Minibinder design against the Adonisia turfae single-stranded DNA-binding protein

The target is the single-stranded DNA-binding protein of Adonisia turfae.

Target sequence: MMNQPNKRTHLIATNNTVILIGNLGDDPKTYVKNGNIFVRLSLATTDSYKDAETGAWMKRKPIWHTVFINSKSVQEYALRFKKGDRIKVTASMSYRRSTISAKGYAQTFTEAVITASRIEDASIPKAQNDAQDIA

Starting binder sequence: NPVDYSEIAVALDVMNDDEAVPAVMGLLKIIRENGISEDELQRFSARSRRFIEVLDAIERAEAQ

The two are predicted to dock like this:
Amino acid sequence: MMNQPNKRTHLIATNNTVILIGNLGDDPKTYVKNGNIFVRLSLATTDSYKDAETGAWMKRKPIWHTVFINSKSVQEYALRFKKGDRIKVTASMSYRRSTISAKGYAQTFTEAVITASRIEDASIPKAQNDAQDIA
Amino acid sequence: NPVDYSEIAVALDVMNDDEAVPAVMGLLKIIRENGISEDELQRFSARSRRFIEVLDAIERAEAQ
């Protein structure tokens, strides 16, 4: 009669999602590590704001993201794009701690790792793009 | 033939940490020998976080 859902299912809620919309800085690149195929994207996201004094749209300095693709079907679709193309990336975030040794000194740093699960074409229709240049 | 910085960025992202210092030192030697402009290097650095971090580690180690 009354539905009592599995509490284990309802107690586990998590989200690790990053959405990036921007332009490719280079053609996607394929590489192999430990027998697995990966694709790397270099993606620029550029914030815009409206100048309160002039009313003109201004662009901030672009932020560059490195995006990895592990899934074969997503890789195959991503490889259709070229330098300059505008795409939407749906990804998850993780972190890698790296230790770099030079002349006996070890130093550590943390790198963000962005792994895409979905790539979409985000091309701007020409009529909407008349007032903006794509860098 | 020009250096393909996008391929180099891939290599840096996937190599082991031990391999990165000799690789960046070798790249710097190639850059010096070929006279690649500071602007090209700056654009590559903006697109490869690992290059920046490894270069910074080399410079800090040399200052010791």

Every structure and binding change described here is a computed prediction, not a measurement.

The first step applies p.Ala46Pro to the starting binder, the initial template, whose Ala46 in helix 4 rests against target Trp64. The mutation is worth a look, because it is predicted to improve binding greatly. The binder shifts on the target, and Pro46 now lies against target Glu111. Binder Ser6 gives up its hold on target Asp26 and Lys29, while binder Val14, Asp17 and Glu19 gain, respectively, packing on target Phe38, a hydrogen bond to Ser98 and a salt bridge with Lys33. Proline suits the start of a helix and may stiffen the backbone in a way that favors this placement. The variant becomes the template.

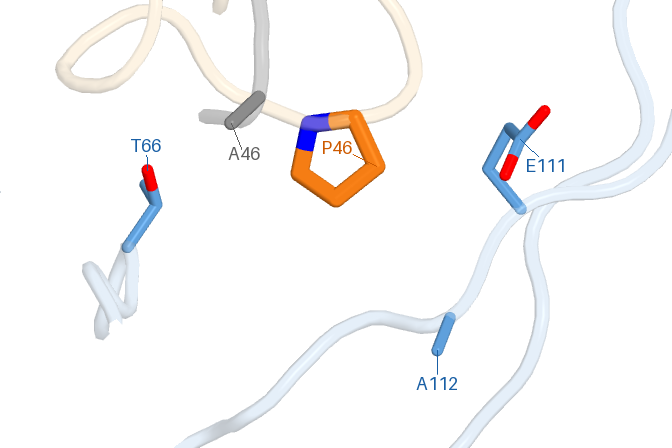
Close-up of p.Ala46Pro by target Thr66, Glu111 and Ala112, with the old binder laid onto the new pose, the old side chain gray, the new one orange and target residues blue. Throughout, dashed lines are the polar contacts of just the one model drawn; a bond that most other predictions lack is treated as absent in the text.

Next, p.Val21Asp replaces a helix 2 valine that only grazes target Ile100, Ser101 and Ala102. The predicted interface is far worse than the template's. Asp21 finds no lasting partner, and the three contacts just gained by binder Val14, Asp17 and Glu19 disappear. Aspartate is a poor helix former and carries a charge toward a largely nonpolar patch, so it may unsettle helix 2. The template stays.

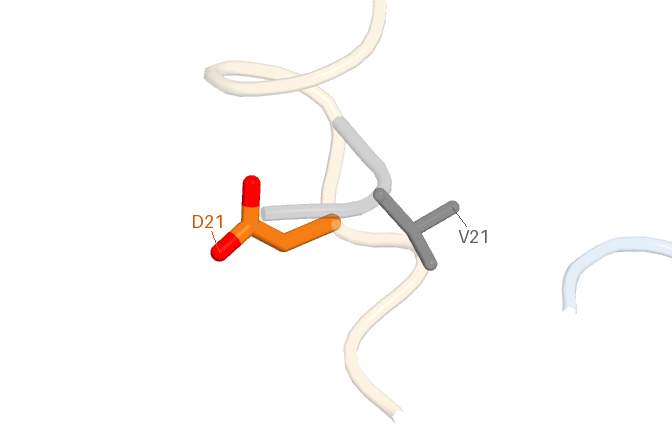
Close-up of p.Val21Asp, with the old binder laid onto the new pose and no target residue near enough to draw.

The following step pairs p.Ser6Ala with p.Val21Asp. Binder Ser6, in helix 1, brushes target Asp26, and Val21 skims the target's Ile100 to Ala102 stretch. The prediction for the pair: a much worse binder. Ala6 packs on target Asp26 and Asp21 on Ala102, but the same three contacts vanish. Since p.Val21Asp alone produces a similar result, it is the likely cause, and neither mutation is kept.

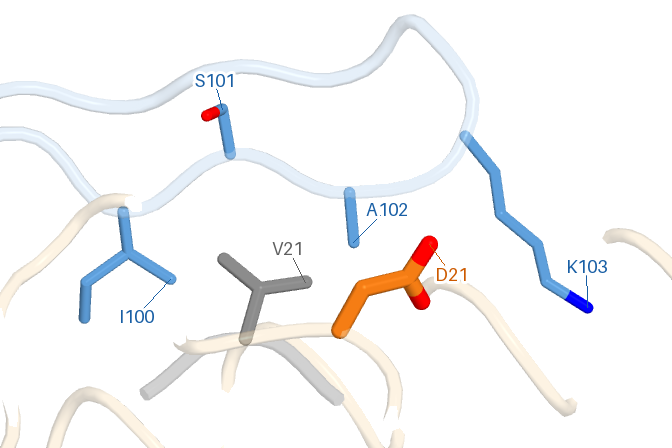
Close-up of p.Val21Asp by target Ile100, Ser101, Ala102 and Lys103.

The mutation p.Asp17Thr alters a helix 2 residue that lies against target Ser98 and Thr99, hydrogen bonding to Ser98 and the Thr99 backbone. Introduced into this binder, it is a predicted setback for binding. Thr17 still touches Ser98 but makes neither hydrogen bond, and binder Arg47 and Phe51 also let go of that target strand. A short, branched hydroxyl side chain probably cannot stand in for a carboxylate at the Thr99 backbone. Asp17 is retained.

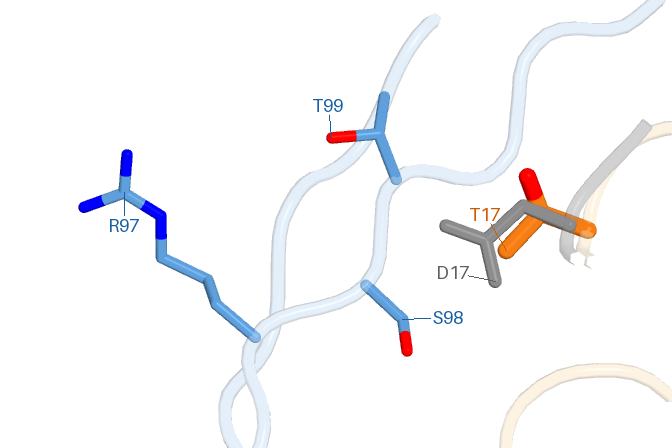
Close-up of p.Asp17Thr by target Arg97, Ser98 and Thr99.

Then p.Val21Asp is combined with p.Met25Phe, both in helix 2. Val21 sits at the fringe of target Ile100 to Ala102, and Met25 makes only glancing contact with target Lys103. Basically, the pair pushes predicted binding sharply downward. Phe25 packs on target Ala102 and Lys103, but Asp21 has no stable contact, and binder Val10, Val14 and Glu19 lose target Arg40, Phe38 and Lys33, respectively. The added ring evidently does not make up for the aspartate, and the pair is dropped.

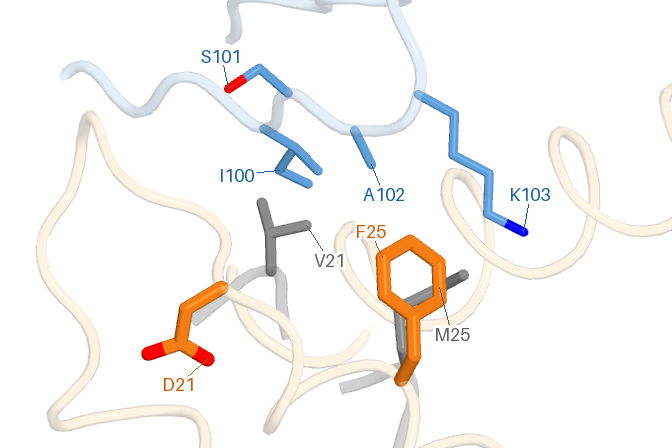
Close-up of p.Met25Phe and p.Val21Asp by target Ile100, Ser101, Ala102 and Lys103.

With p.Pro22Glu, the step changes a helix 2 proline that has no consistent target contact. The mutation has a roughly neutral influence on predicted binding. Glu22 likewise stays clear of the target, although neighboring Val21 settles onto target Ile100. A charge is probably tolerated here because it lies outside the interface. The template keeps Pro22.

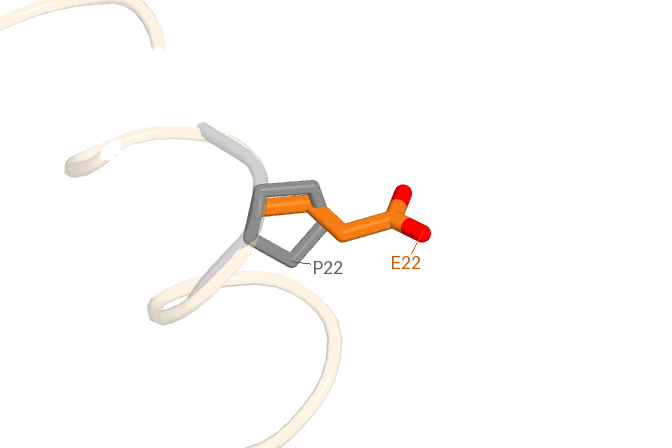
Close-up of p.Pro22Glu, with no target residue near enough to draw.

Another step joins p.Val14Ile to p.Pro46Tyr. Binder Val14, in helix 1, nestles against target Tyr31 and Phe38, while Pro46 meets target Glu111. The pair is worth a look, because it is predicted to impair binding severely. The variant cannot be placed on the target with confidence, so its contacts offer no explanation. Losing the proline is a plausible cause, given the first step, but crowding by isoleucine cannot be excluded. Both mutations are discarded.

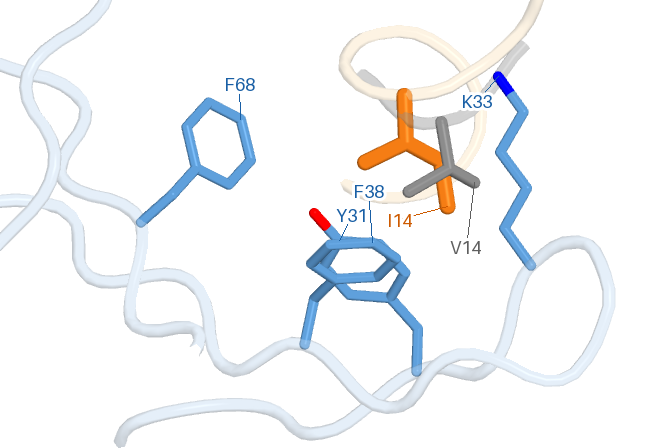
Close-up of p.Val14Ile by target Tyr31, Lys33, Phe38 and Phe68.

Next come p.Asp13Glu and p.Arg43Met. Asp13, in helix 1, forms a salt bridge with target Arg40 and touches Phe68. Arg43, in helix 3, forms one with target Asp26, packs on Gly25 and Trp64, and hydrogen bonds to the Gly25 backbone and, through its own backbone, to Arg40. The predicted interface is worse than the template's. Glu13 packs on target Tyr31, Arg40 and Phe68 without the salt bridge, and Met43 keeps only the backbone bond to Arg40. Losing two charge pairs probably explains the decline, though their shares cannot be separated. The template is unchanged.

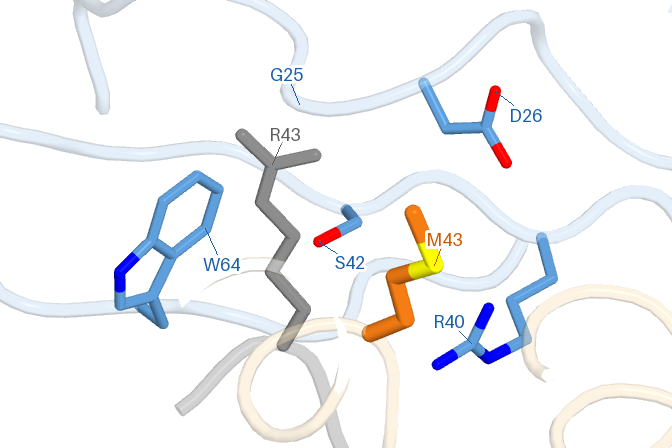
Close-up of p.Arg43Met by target Gly25, Asp26, Arg40, Ser42 and Trp64.

The mutation p.Asp17Glu lengthens the binder side chain that hydrogen bonds to target Ser98 and the Thr99 backbone. The prediction: essentially no change in binding. Glu17 loses the Ser98 bond but keeps the one to Thr99 and packs on both residues. Set beside the threonine variant, this suggests that a carboxylate reaching the Thr99 backbone matters more than the Ser98 bond. Asp17 remains in the template.

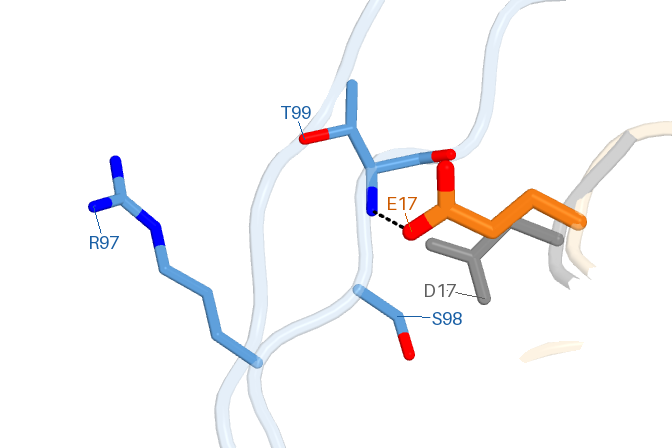
Close-up of p.Asp17Glu by target Arg97, Ser98 and Thr99.

Two helix 1 mutations follow, p.Ala9Asp and p.Val14Met. Ala9 scarcely reaches target Arg40, and Val14 sits on target Tyr31 and Phe38. Introduced into this binder, they are a roughly neutral change for predicted binding. Asp9 gains a salt bridge with Arg40, while Met14 holds Tyr31 but not Phe38. Elsewhere, the losses include the salt bridge between binder Glu19 and target Lys33. Gains and losses may simply cancel, and neither mutation is adopted.

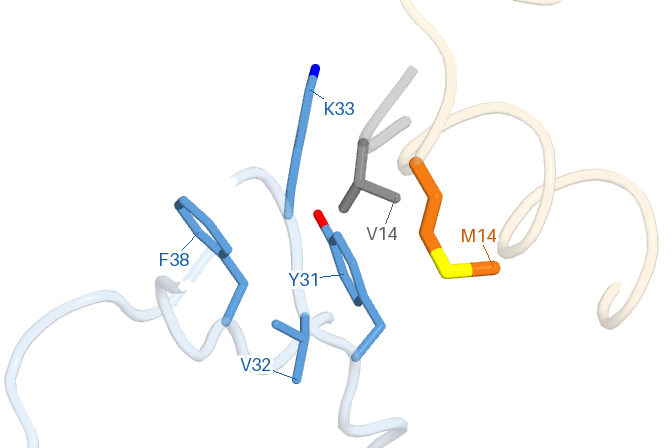
Close-up of p.Val14Met by target Tyr31, Val32, Lys33 and Phe38.

The next step makes p.Glu19Gln and p.Phe44Val. Glu19, in helix 2, pairs with target Lys33, and the loop residue Phe44 lightly touches target Arg40 and Thr66. Basically, the two push predicted binding downward. Uncharged Gln19 has no firm contact, Val44 only brushes Arg40, and binder Arg43 loses its bond to the target Gly25 backbone. The missing salt bridge may contribute, as may weaker support of the loop by a smaller side chain. The template stands.

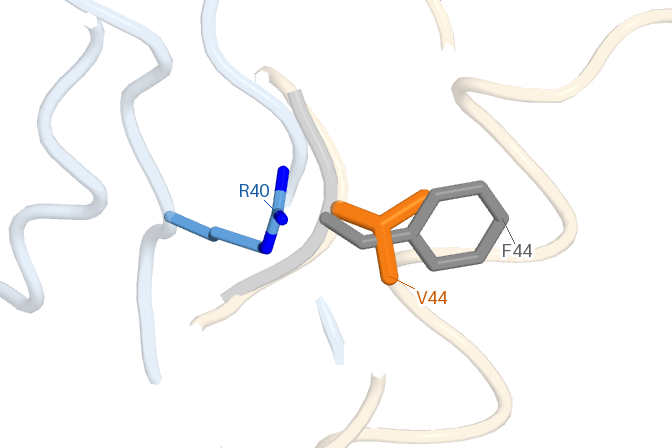
Close-up of p.Phe44Val by target Arg40.

Then p.Asp13Gln is tried with p.Asn16Tyr. Asp13 has its salt bridge to target Arg40 and its contact with Phe68, while the loop residue Asn16 hardly touches target Arg96. Together the mutations strongly disfavor predicted binding. Gln13 keeps the packing but not the salt bridge. Tyr16 reaches target Lys33 and hydrogen bonds to Asn34, while binder Asp17 and Phe51 lose contacts with target Ser98. Either the lost charge or a loop displaced by tyrosine could be responsible, and neither mutation goes forward.

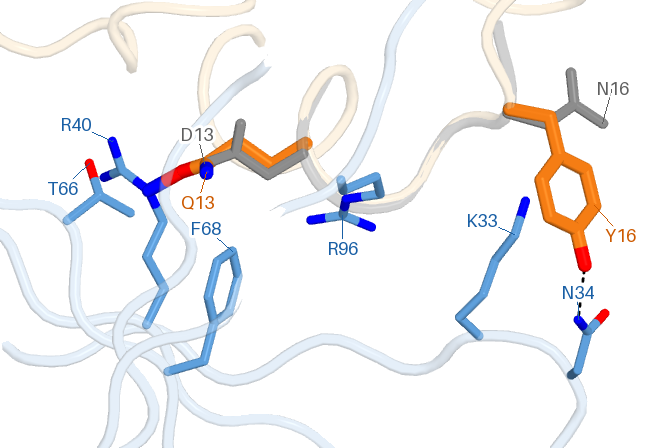
Close-up of p.Asp13Gln and p.Asn16Tyr by target Lys33, Asn34, Arg40, Thr66, Phe68 and Arg96.

A further step combines p.Ser6Ala with p.Val24Thr. Ser6 just brushes target Asp26, and Val24, in helix 2, has no regular target contact. The pair is worth a look, because it is predicted to improve binding. Ala6 packs on target Asp26 and Lys29, binder Asp4 gains a salt bridge with Lys29, and Thr24 stays off the target. Alanine favors helices and may seat the start of helix 1 more snugly, but neither mutation is tested alone, so the credit belongs to the pair. This variant becomes the template.

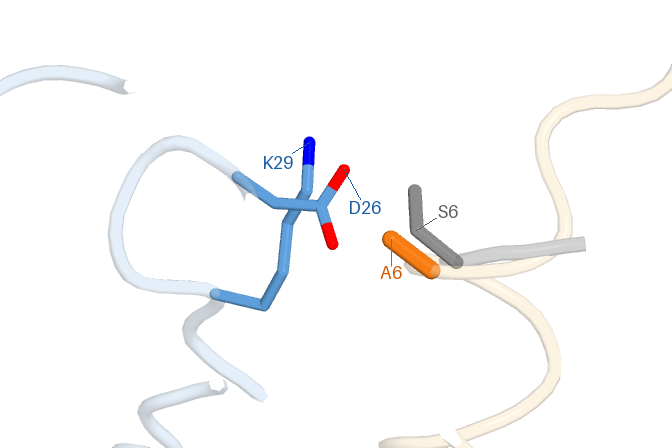
Close-up of p.Ser6Ala by target Asp26 and Lys29.

In this template, p.Arg43Ile replaces the arginine that pairs with target Asp26, lies on Trp64 and bonds through its backbone to Arg40. The predicted interface is far worse than the template's. Ile43 preserves only the backbone bond, and the contacts just gained by binder Asp4 and Ala6 are lost. As with methionine, a nonpolar side chain leaves Asp26 unpaired, which suggests that arginine's charge and reach anchor this side of the interface. Arg43 is kept.

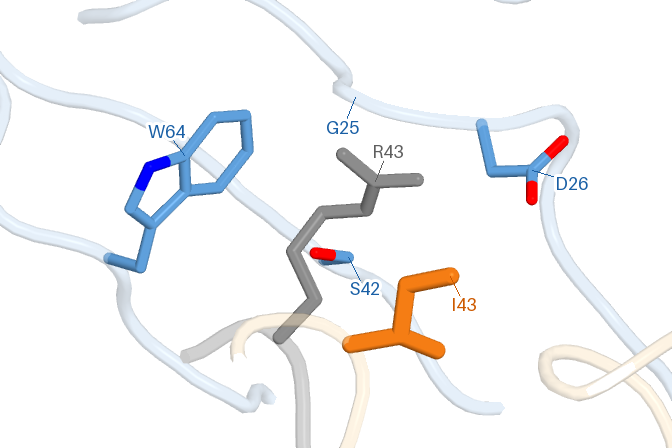
Close-up of p.Arg43Ile by target Gly25, Asp26, Ser42 and Trp64.

The mutation p.Phe44Pro changes the adjacent loop residue, which makes only marginal contact with target Arg40 and Thr66. The prediction: a much worse binder. Pro44 has no persistent target contact, and distant binder residues Ala11, Val14 and Met15 lose target Tyr31, Phe38 and Arg96, respectively. Phe44's own contacts are too slight to explain this. Together with the valine variant, the result suggests that the ring supports the binder's shape, and proline may also distort the loop. The template keeps Phe44.

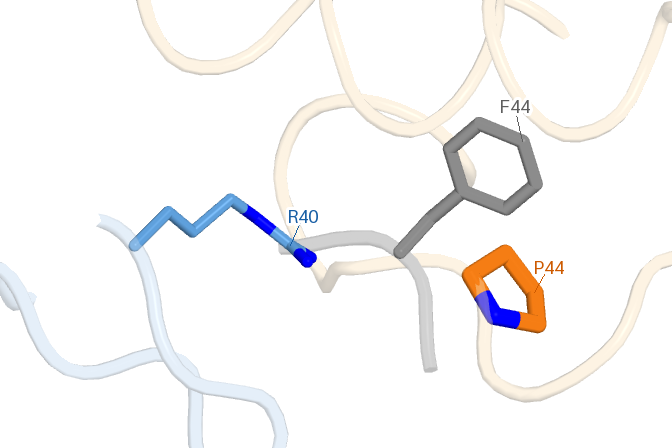
Close-up of p.Phe44Pro by target Arg40.

With p.Glu62Met, the step alters a residue near the end of helix 4 that leans on target Lys103. Basically, the mutation leaves predicted binding about where it is. Met62 leans on Lys103 too, so this peripheral contact apparently does not depend on a negative charge. The mutation is not carried forward.

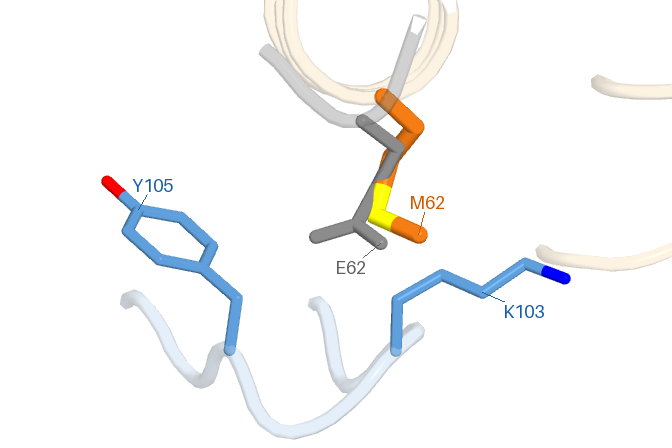
Close-up of p.Glu62Met by target Lys103 and Tyr105.

The best design overall carries p.Ser6Ala, p.Val24Thr and p.Ala46Pro. It is predicted to bind far better than the starting binder, and its interface is modelled with confidence.

Final binder sequence: NPVDYAEIAVALDVMNDDEAVPATMGLLKIIRENGISEDELQRFSPRSRRFIEVLDAIERAEAQ

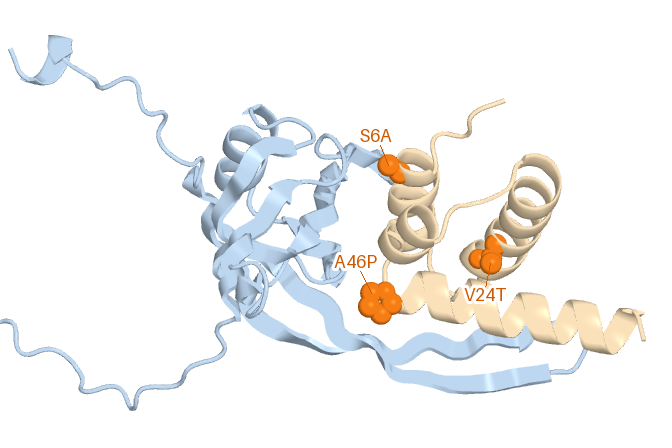
The whole final complex, with the target pale blue, the binder pale orange and the side chains that differ from the start as orange spheres.

Against this target, the predictions favor a binder that combines nonpolar packing with well-placed charges. In helix 1, compact Ala6, Val10, Ala11 and Val14 cover the target surface around Lys29, Tyr31 and Phe38. In helix 4, Phe51, Val54 and Leu55 gather on target Ile100, and Arg50 pairs with target Glu111, though these positions are untested. Acidic binder residues meet the target's basic ones: Asp4 and Glu7 at Lys29, Asp13 at Arg40 and Glu19 at Lys33. The best-supported preferences in the binder are arginine at 43 for target Asp26 and Trp64, a carboxylate at 17 for the target Thr99 backbone, and proline at 46, probably to set the pose.

The predictions disfavor aspartate at binder position 21, threonine at 17, a nonpolar residue in place of Arg43 and proline in place of Phe44. Variants that break the Asp13 salt bridge also fare worse, though always alongside a second mutation. Positions 22 and 62 tolerate the changes tried, whereas Val21 and Phe44 show that a residue with little target contact can still be costly to replace.